User: The target is an IrrE N-terminal-like domain-containing protein from Clostridiaceae.

Target sequence: MFIEEYIQRKVKRLIKKAGTSNPEGIIKTRLKSADFKYVPLCKNINGYYIYISGKKKIIRVNSELKGAEKQFVVLHETGHCILDHRGIILLDRSNSISKLKEEYDADLFAACSFKIYNNINKFNLNNICMPEYIRSLVNKFL

Starting nanobody, numbered sequentially rather than by an antibody scheme: QVQLQESGGGLVQAGGSLRLSCAASGSTGIIIAMGWYRQAPGKQREFVAISDPAGDFIAGSVKGRFTISRDNAKNTVYLQMNSLEPEDTAVYYCNVIQVRRQYWGQGTQVTVSA

Structure prediction before any mutation:
Amino acid sequence: MFIEEYIQRKVKRLIKKAGTSNPEGIIKTRLKSADFKYVPLCKNINGYYIYISGKKKIIRVNSELKGAEKQFVVLHETGHCILDHRGIILLDRSNSISKLKEEYDADLFAACSFKIYNNINKFNLNNICMPEYIRSLVNKFL
Amino acid sequence: QVQLQESGGGLVQAGGSLRLSCAASGSTGIIIAMGWYRQAPGKQREFVAISDPAGDFIAGSVKGRFTISRDNAKNTVYLQMNSLEPEDTAVYYCNVIQVRRQYWGQGTQVTVSA
């Protein structure tokens, strides 16, 4: 199974169980172990995810983000939690390839969820305003 | 590189108090979170407390007895440990998180006698 197919199945199941595709709604209903807040951060930091334990994670998103980028970053950090990423604990033992894979998989999770929330399909993809890196990732699910 | 210096450990009788300190120095950059973990002999390292820009988190096992605080001007985190019990005996490690990097101190021993 390709990673995109695996992530798509996870996202669809998550949205069904949550009863919503809204990024904040998913967190409120499905991510009881995550402490989610918007916080002011430096403009070059979009957000972060800290794994503490199976029962406790921290998700922070830069309070200055807006629009499509805000939605995508919220979903990216949500992806770390849903995919059970433990990167901080494994950073000293993990090589660069492991870190790259977790970030890419979280990006795929975010793109798939963002597509569903914004009702994006192959006919309207190029007519919806979004950063080009997001558009490229969303296209992988069309 | 971040260097961490823990202090304040030692021997204390049950019911007593200790205050641990951990100062971060060197090329610190932007420190997101500072916290404490502990490891008792023969056990896995366990979470104690962490402080980030949005608040403080204390492990349930020590909630009400331990508090965490930061002095951002000194890049220093403190762990106030009150009503200490023999079960709190462990090596306490300072933990600092920058953007996707984690740093650990050498640890400070806390021993609680009955």

All structures and binding effects here, however plausible, are computed rather than measured.

What happens with Val99 to Ser and Gln102 to Asn in the nanobody's CDR3?

Advisor: Val99 starts against the target's Ile45, and Gln102 against its Ile88. The variant ranks higher and becomes the working design. Ser99 has no steady contact, but the binder's Ile32 picks up Ile45. Asn102 stays on Ile88 and adds a hydrogen bond to its backbone. That bond may help, though neither mutation can be credited alone.

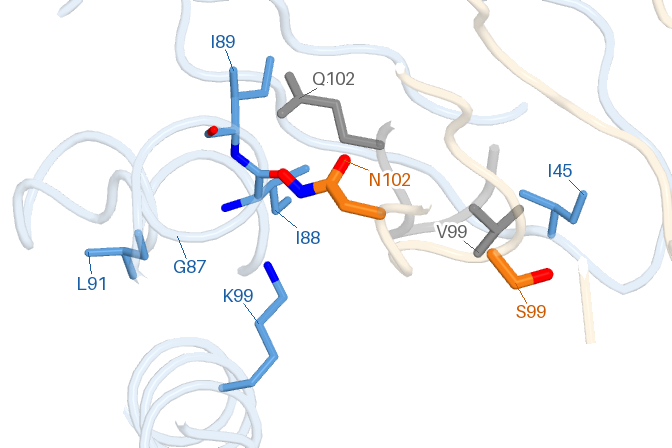
Val99 to Ser and Gln102 to Asn near the target's Ile45 and Ile88, with old side chains gray, new ones orange and target residues blue. Dashes in these pictures mark polar contacts in a single prediction; the text goes by what most predictions agree on, which may be fewer bonds.

User: What about Asp52 to Trp with Ala54 to Glu, in CDR2?

Advisor: Asp52 forms a hydrogen bond with the target's Tyr48 and a salt bridge with its Arg60, which Ala54 also touches. Predicted affinity falls, so both mutations are dropped. The complex cannot be modelled reliably. Trading a small, charged partner of Arg60 for a bulky ring is a plausible cause, but Glu54 may contribute.

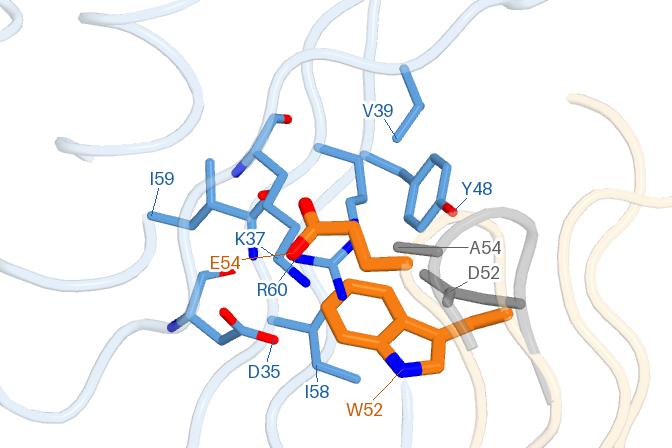
Asp52 to Trp and Ala54 to Glu, overlaid on the earlier pose near the target's Tyr48 and Arg60.

User: And Asp52 to Asn alone?

Advisor: This alters the same link to the target's Tyr48 and Arg60. The variant ranks far lower, with no dependable binding pose, and Asp52 stays. Asparagine is nearly the same size and can still form hydrogen bonds, so the negative charge opposite Arg60 is probably what matters.

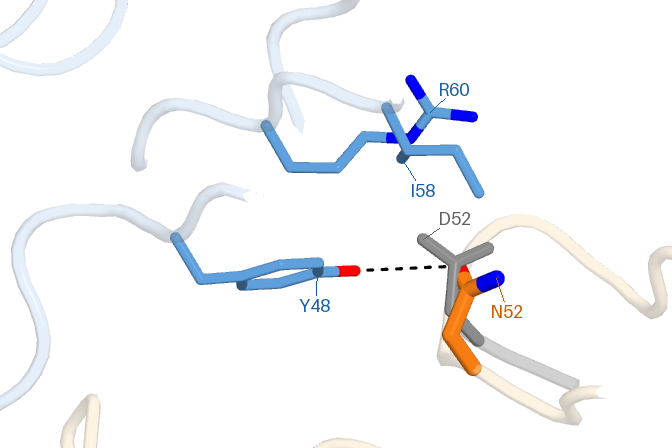
Asp52 to Asn beside the target's Tyr48, Ile58 and Arg60.

User: How does Arg100 to Gln in CDR3 fare?

Advisor: In the working design, Arg100 makes salt bridges with the target's Glu77 and Glu103 and a hydrogen bond to its Gly47 backbone. Predicted affinity is about unchanged, and the mutation is not kept. The pose shifts, placing Gln100 against the target's Ile45 and Asp92. The binder gains contacts with Leu41 and Leu90 but loses others, including Asn102's hydrogen bond. These changes may cancel, and the salt bridges appear dispensable.

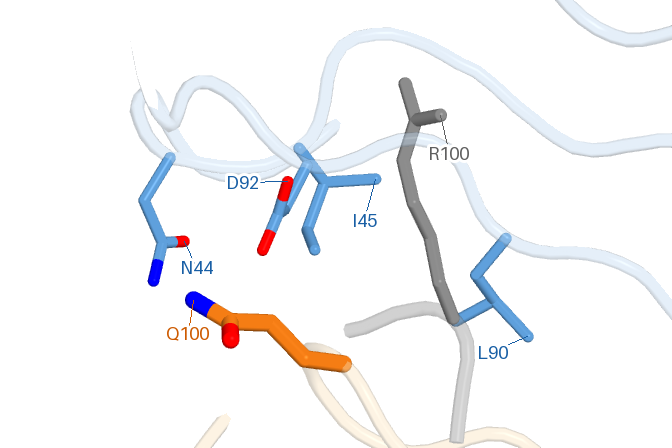
Arg100 to Gln near the target's Ile45 and Asp92, with the old binder overlaid on the new pose.

User: What does Ile30 to Leu do in CDR1?

Advisor: Ile30 rests against the target's Cys42. The variant ranks about level, so the working design stands. Leucine keeps that contact, suggesting that either hydrophobic shape fits. Elsewhere, the binder gains contacts with the target's Ile52 and Leu91 and loses Asn102's hydrogen bond.

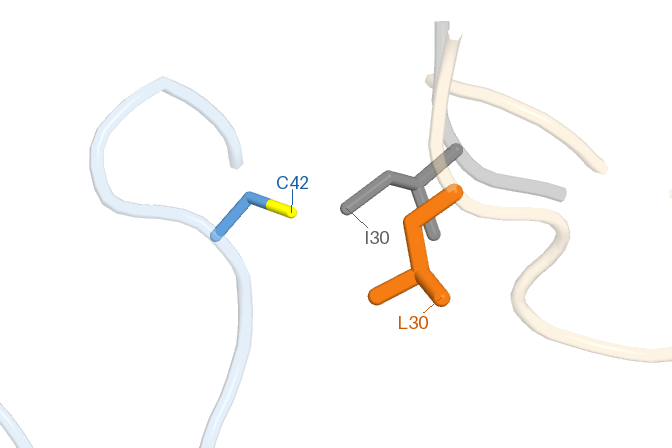
Ile30 to Leu beside the target's Cys42.

User: What about Asn102 to Ile?

Advisor: Asn102 touches the target's Ile88 and bonds to its backbone. This mutation is expected to enhance affinity, and it joins the working design. Ile102 gives up the hydrogen bond but reaches both Ile88 and Leu90, and covering this hydrophobic strand surface is probably worth more. The pose also shifts, with binder contacts gained at the target's Tyr48 and Ile52 and lost at its Cys42, Ile45 and Ile50, so the effect may not be purely local.

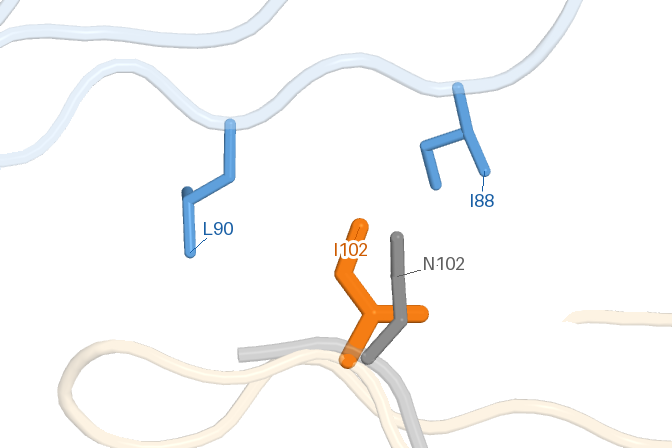
Asn102 to Ile near the target's Ile88 and Leu90, with the old binder overlaid on the new pose.

User: And Gln98 to Asp, also in CDR3?

Advisor: Gln98 has no consistent contact with the target. Predicted affinity rises, and Asp98 is carried forward. It only grazes the target's Leu90, so its own contacts do not explain the gain. The neighboring Ser99 gains a backbone hydrogen bond to the target's Asn44, while Ile97 leaves the target's Tyr48, hinting that the loop settles differently.

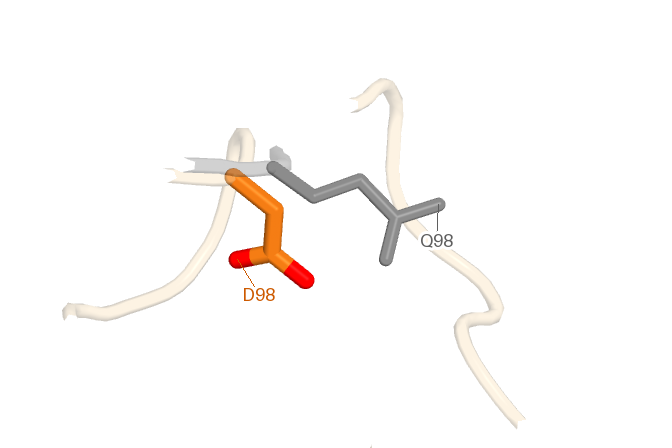
Gln98 to Asp, with no target residue close enough to be drawn.

User: What happens with Pro53 to Leu in CDR2?

Advisor: Pro53 lies against the target's Val39. The ranking hardly moves, and proline stays. Leucine makes the same contact, so the rigid ring seems unnecessary and the extra bulk brings no evident benefit.

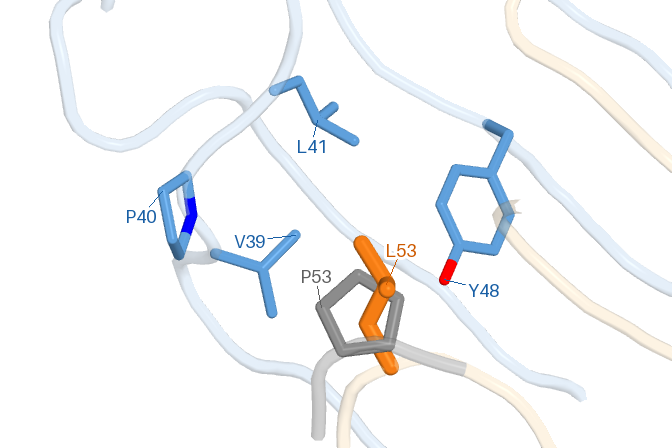
Pro53 to Leu near the target's Val39, Pro40 and Leu41.

User: How about Asp52 to Thr with Ser99 to Glu?

Advisor: Asp52 holds the target's Tyr48 and Arg60, while Ser99 touches its Cys42 and makes the backbone hydrogen bond to Asn44. The pair is expected to reduce affinity sharply and is discarded. No trustworthy pose emerges. Losing the charge at position 52 could be enough, as it is with asparagine, so little can be said about Glu99.

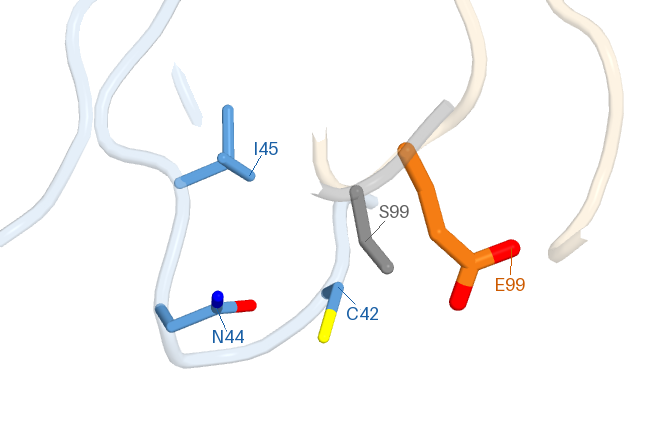
Ser99 to Glu, one of the two mutations, near the target's Cys42, Asn44 and Ile45.

User: What if Ile102 goes back to Asn?

Advisor: Ile102 spans the target's Ile88 and Leu90. The variant ranks lower, so isoleucine remains. Asparagine touches only Ile88, without its earlier hydrogen bond, and the binder's Phe57 loses the target's Ile58. This supports a preference for a hydrophobic side chain at position 102.

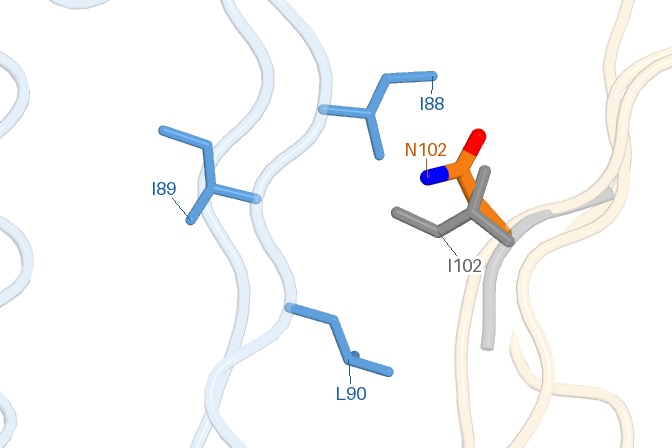
Ile102 to Asn beside the target's Ile88, Ile89 and Leu90.

User: And Asp52 to Met?

Advisor: Besides its hydrogen bond and its salt bridge to the target's Arg60, Asp52 nestles against the target's Tyr48. Predicted affinity falls steeply, and the mutation is rejected. The binder's placement becomes uncertain. Methionine could in principle lie against a tyrosine ring, but it cannot pair with arginine's charge, which likely matters more.

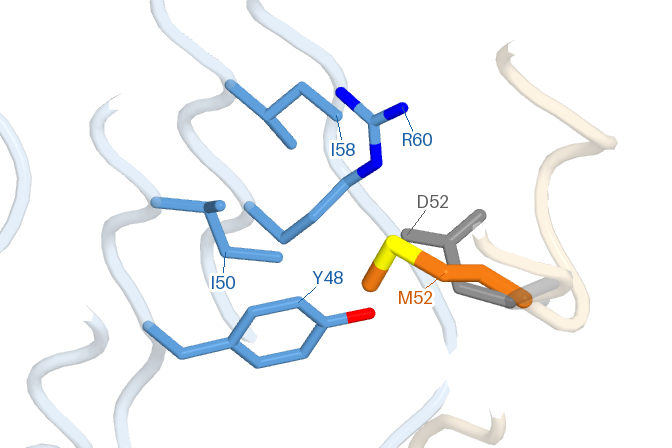
Asp52 to Met, overlaid on the earlier pose near the target's Tyr48 and Arg60.

User: What does Ile97 to Val do in CDR3?

Advisor: Ile97 sits against the target's Ile88 and Leu90. The variant ranks far lower and is set aside. Valine, just one carbon smaller, only brushes those residues. Close hydrophobic packing depends on distance, and this position appears to need isoleucine's full reach.

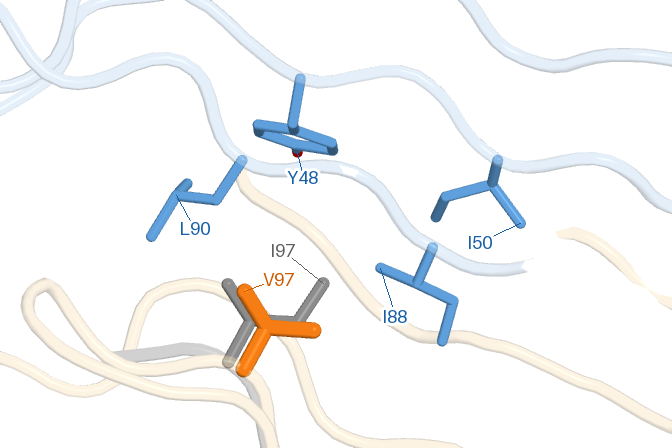
Ile97 to Val near the target's Ile88 and Leu90.

User: What about Arg100 to Tyr with Ile102 to Leu?

Advisor: Arg100 by now only skims the target's Leu90, while Ile102 contacts both Ile88 and Leu90. Predicted affinity stays about the same, and neither mutation is adopted. Tyr100 meets the target's Asn44, and Leu102 keeps only Ile88. The binder's Ile97 trades Ile88 for Tyr48, its Phe47 gains the target's Ile50, Ile32 leaves Tyr48, and Ser99's hydrogen bond disappears. Gains may offset losses, but the two mutations' effects cannot be separated.

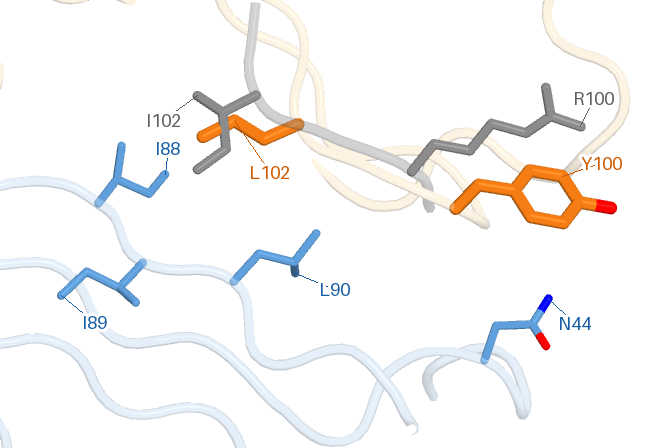
Arg100 to Tyr and Ile102 to Leu near the target's Asn44, Ile88 and Leu90.

User: How does Ile97 to Tyr fare?

Advisor: Ile97 covers the target's Ile88 and Leu90. This mutation is expected to reduce affinity, so the working design is unchanged. Tyrosine touches the target's Ile50 and Ile88 but misses Leu90. The binder's framework residues Tyr37 and Trp104 both lose Ile88, and Ser99 loses its bond to Asn44. The ring may crowd its neighbors off the patch. Taken with valine, this suggests that the site needs a close fit.

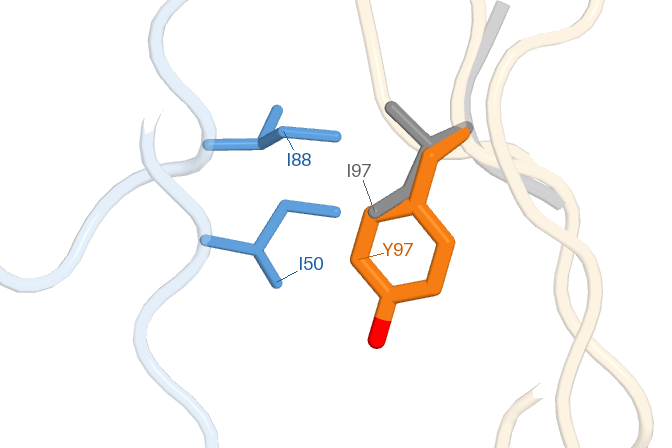
Ile97 to Tyr near the target's Ile50 and Ile88, with the old binder overlaid on the new pose.

User: And Ile50 to Thr with Asp52 to Ser, in CDR2?

Advisor: The binder's Ile50 lightly touches the target's Ile50 and Ile58, and Asp52 engages the target's Tyr48 and Arg60. Predicted affinity drops a long way, and the pair is not kept. There is no reliable pose to inspect. The missing negative charge is again the likely cause, though Thr50 is not tested alone.

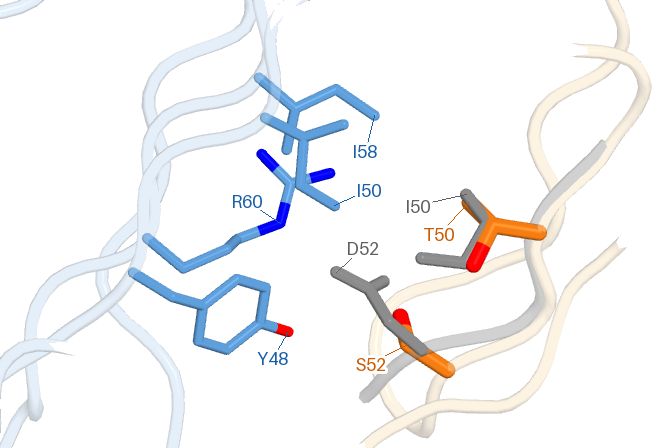
Ile50 to Thr and Asp52 to Ser, overlaid on the earlier pose near the target's Tyr48, Ile50, Ile58 and Arg60.

User: Which design comes out best?

Advisor: The working design carrying Gln98 to Asp, Val99 to Ser and Gln102 to Ile, the last by way of asparagine. It ranks far higher than the start, and its interface is predicted with confidence.

Final sequence: QVQLQESGGGLVQAGGSLRLSCAASGSTGIIIAMGWYRQAPGKQREFVAISDPAGDFIAGSVKGRFTISRDNAKNTVYLQMNSLEPEDTAVYYCNVIDSRRIYWGQGTQVTVSA

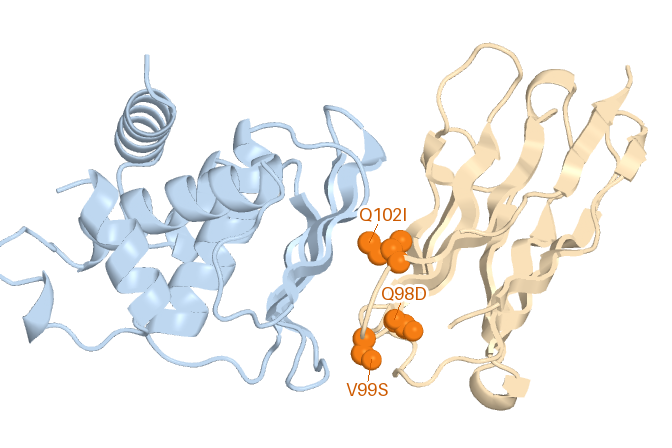
The final complex, with the target pale blue, the binder pale orange and side chains that differ from the start as orange spheres.

User: What does this target want from a binder?

Advisor: The predictions favor two main anchors. One is the binder's Asp52, paired with the target's Arg60 and Tyr48. Every variant replacing it ranks lower, even with the similarly shaped asparagine. The other is hydrophobic cover for the target's Ile88 and Leu90, supplied by Ile97 and Ile102, with framework Tyr37 and Trp104 also on Ile88.

In CDR3, the predictions also favor Asp98, probably for an indirect effect on the loop. Ser99 is retained, but its own contribution is not isolated. Binder positions 30 and 53 accept leucine without gain, and position 100 does not seem to need its positive charge. Ile32, Phe47 and Phe57 add hydrophobic contacts with the target's strands, though none is varied.

The changes to avoid, by these predictions, are removing the charge at position 52, putting a shorter or aromatic side chain at 97, and replacing Ile102 with a polar one such as asparagine.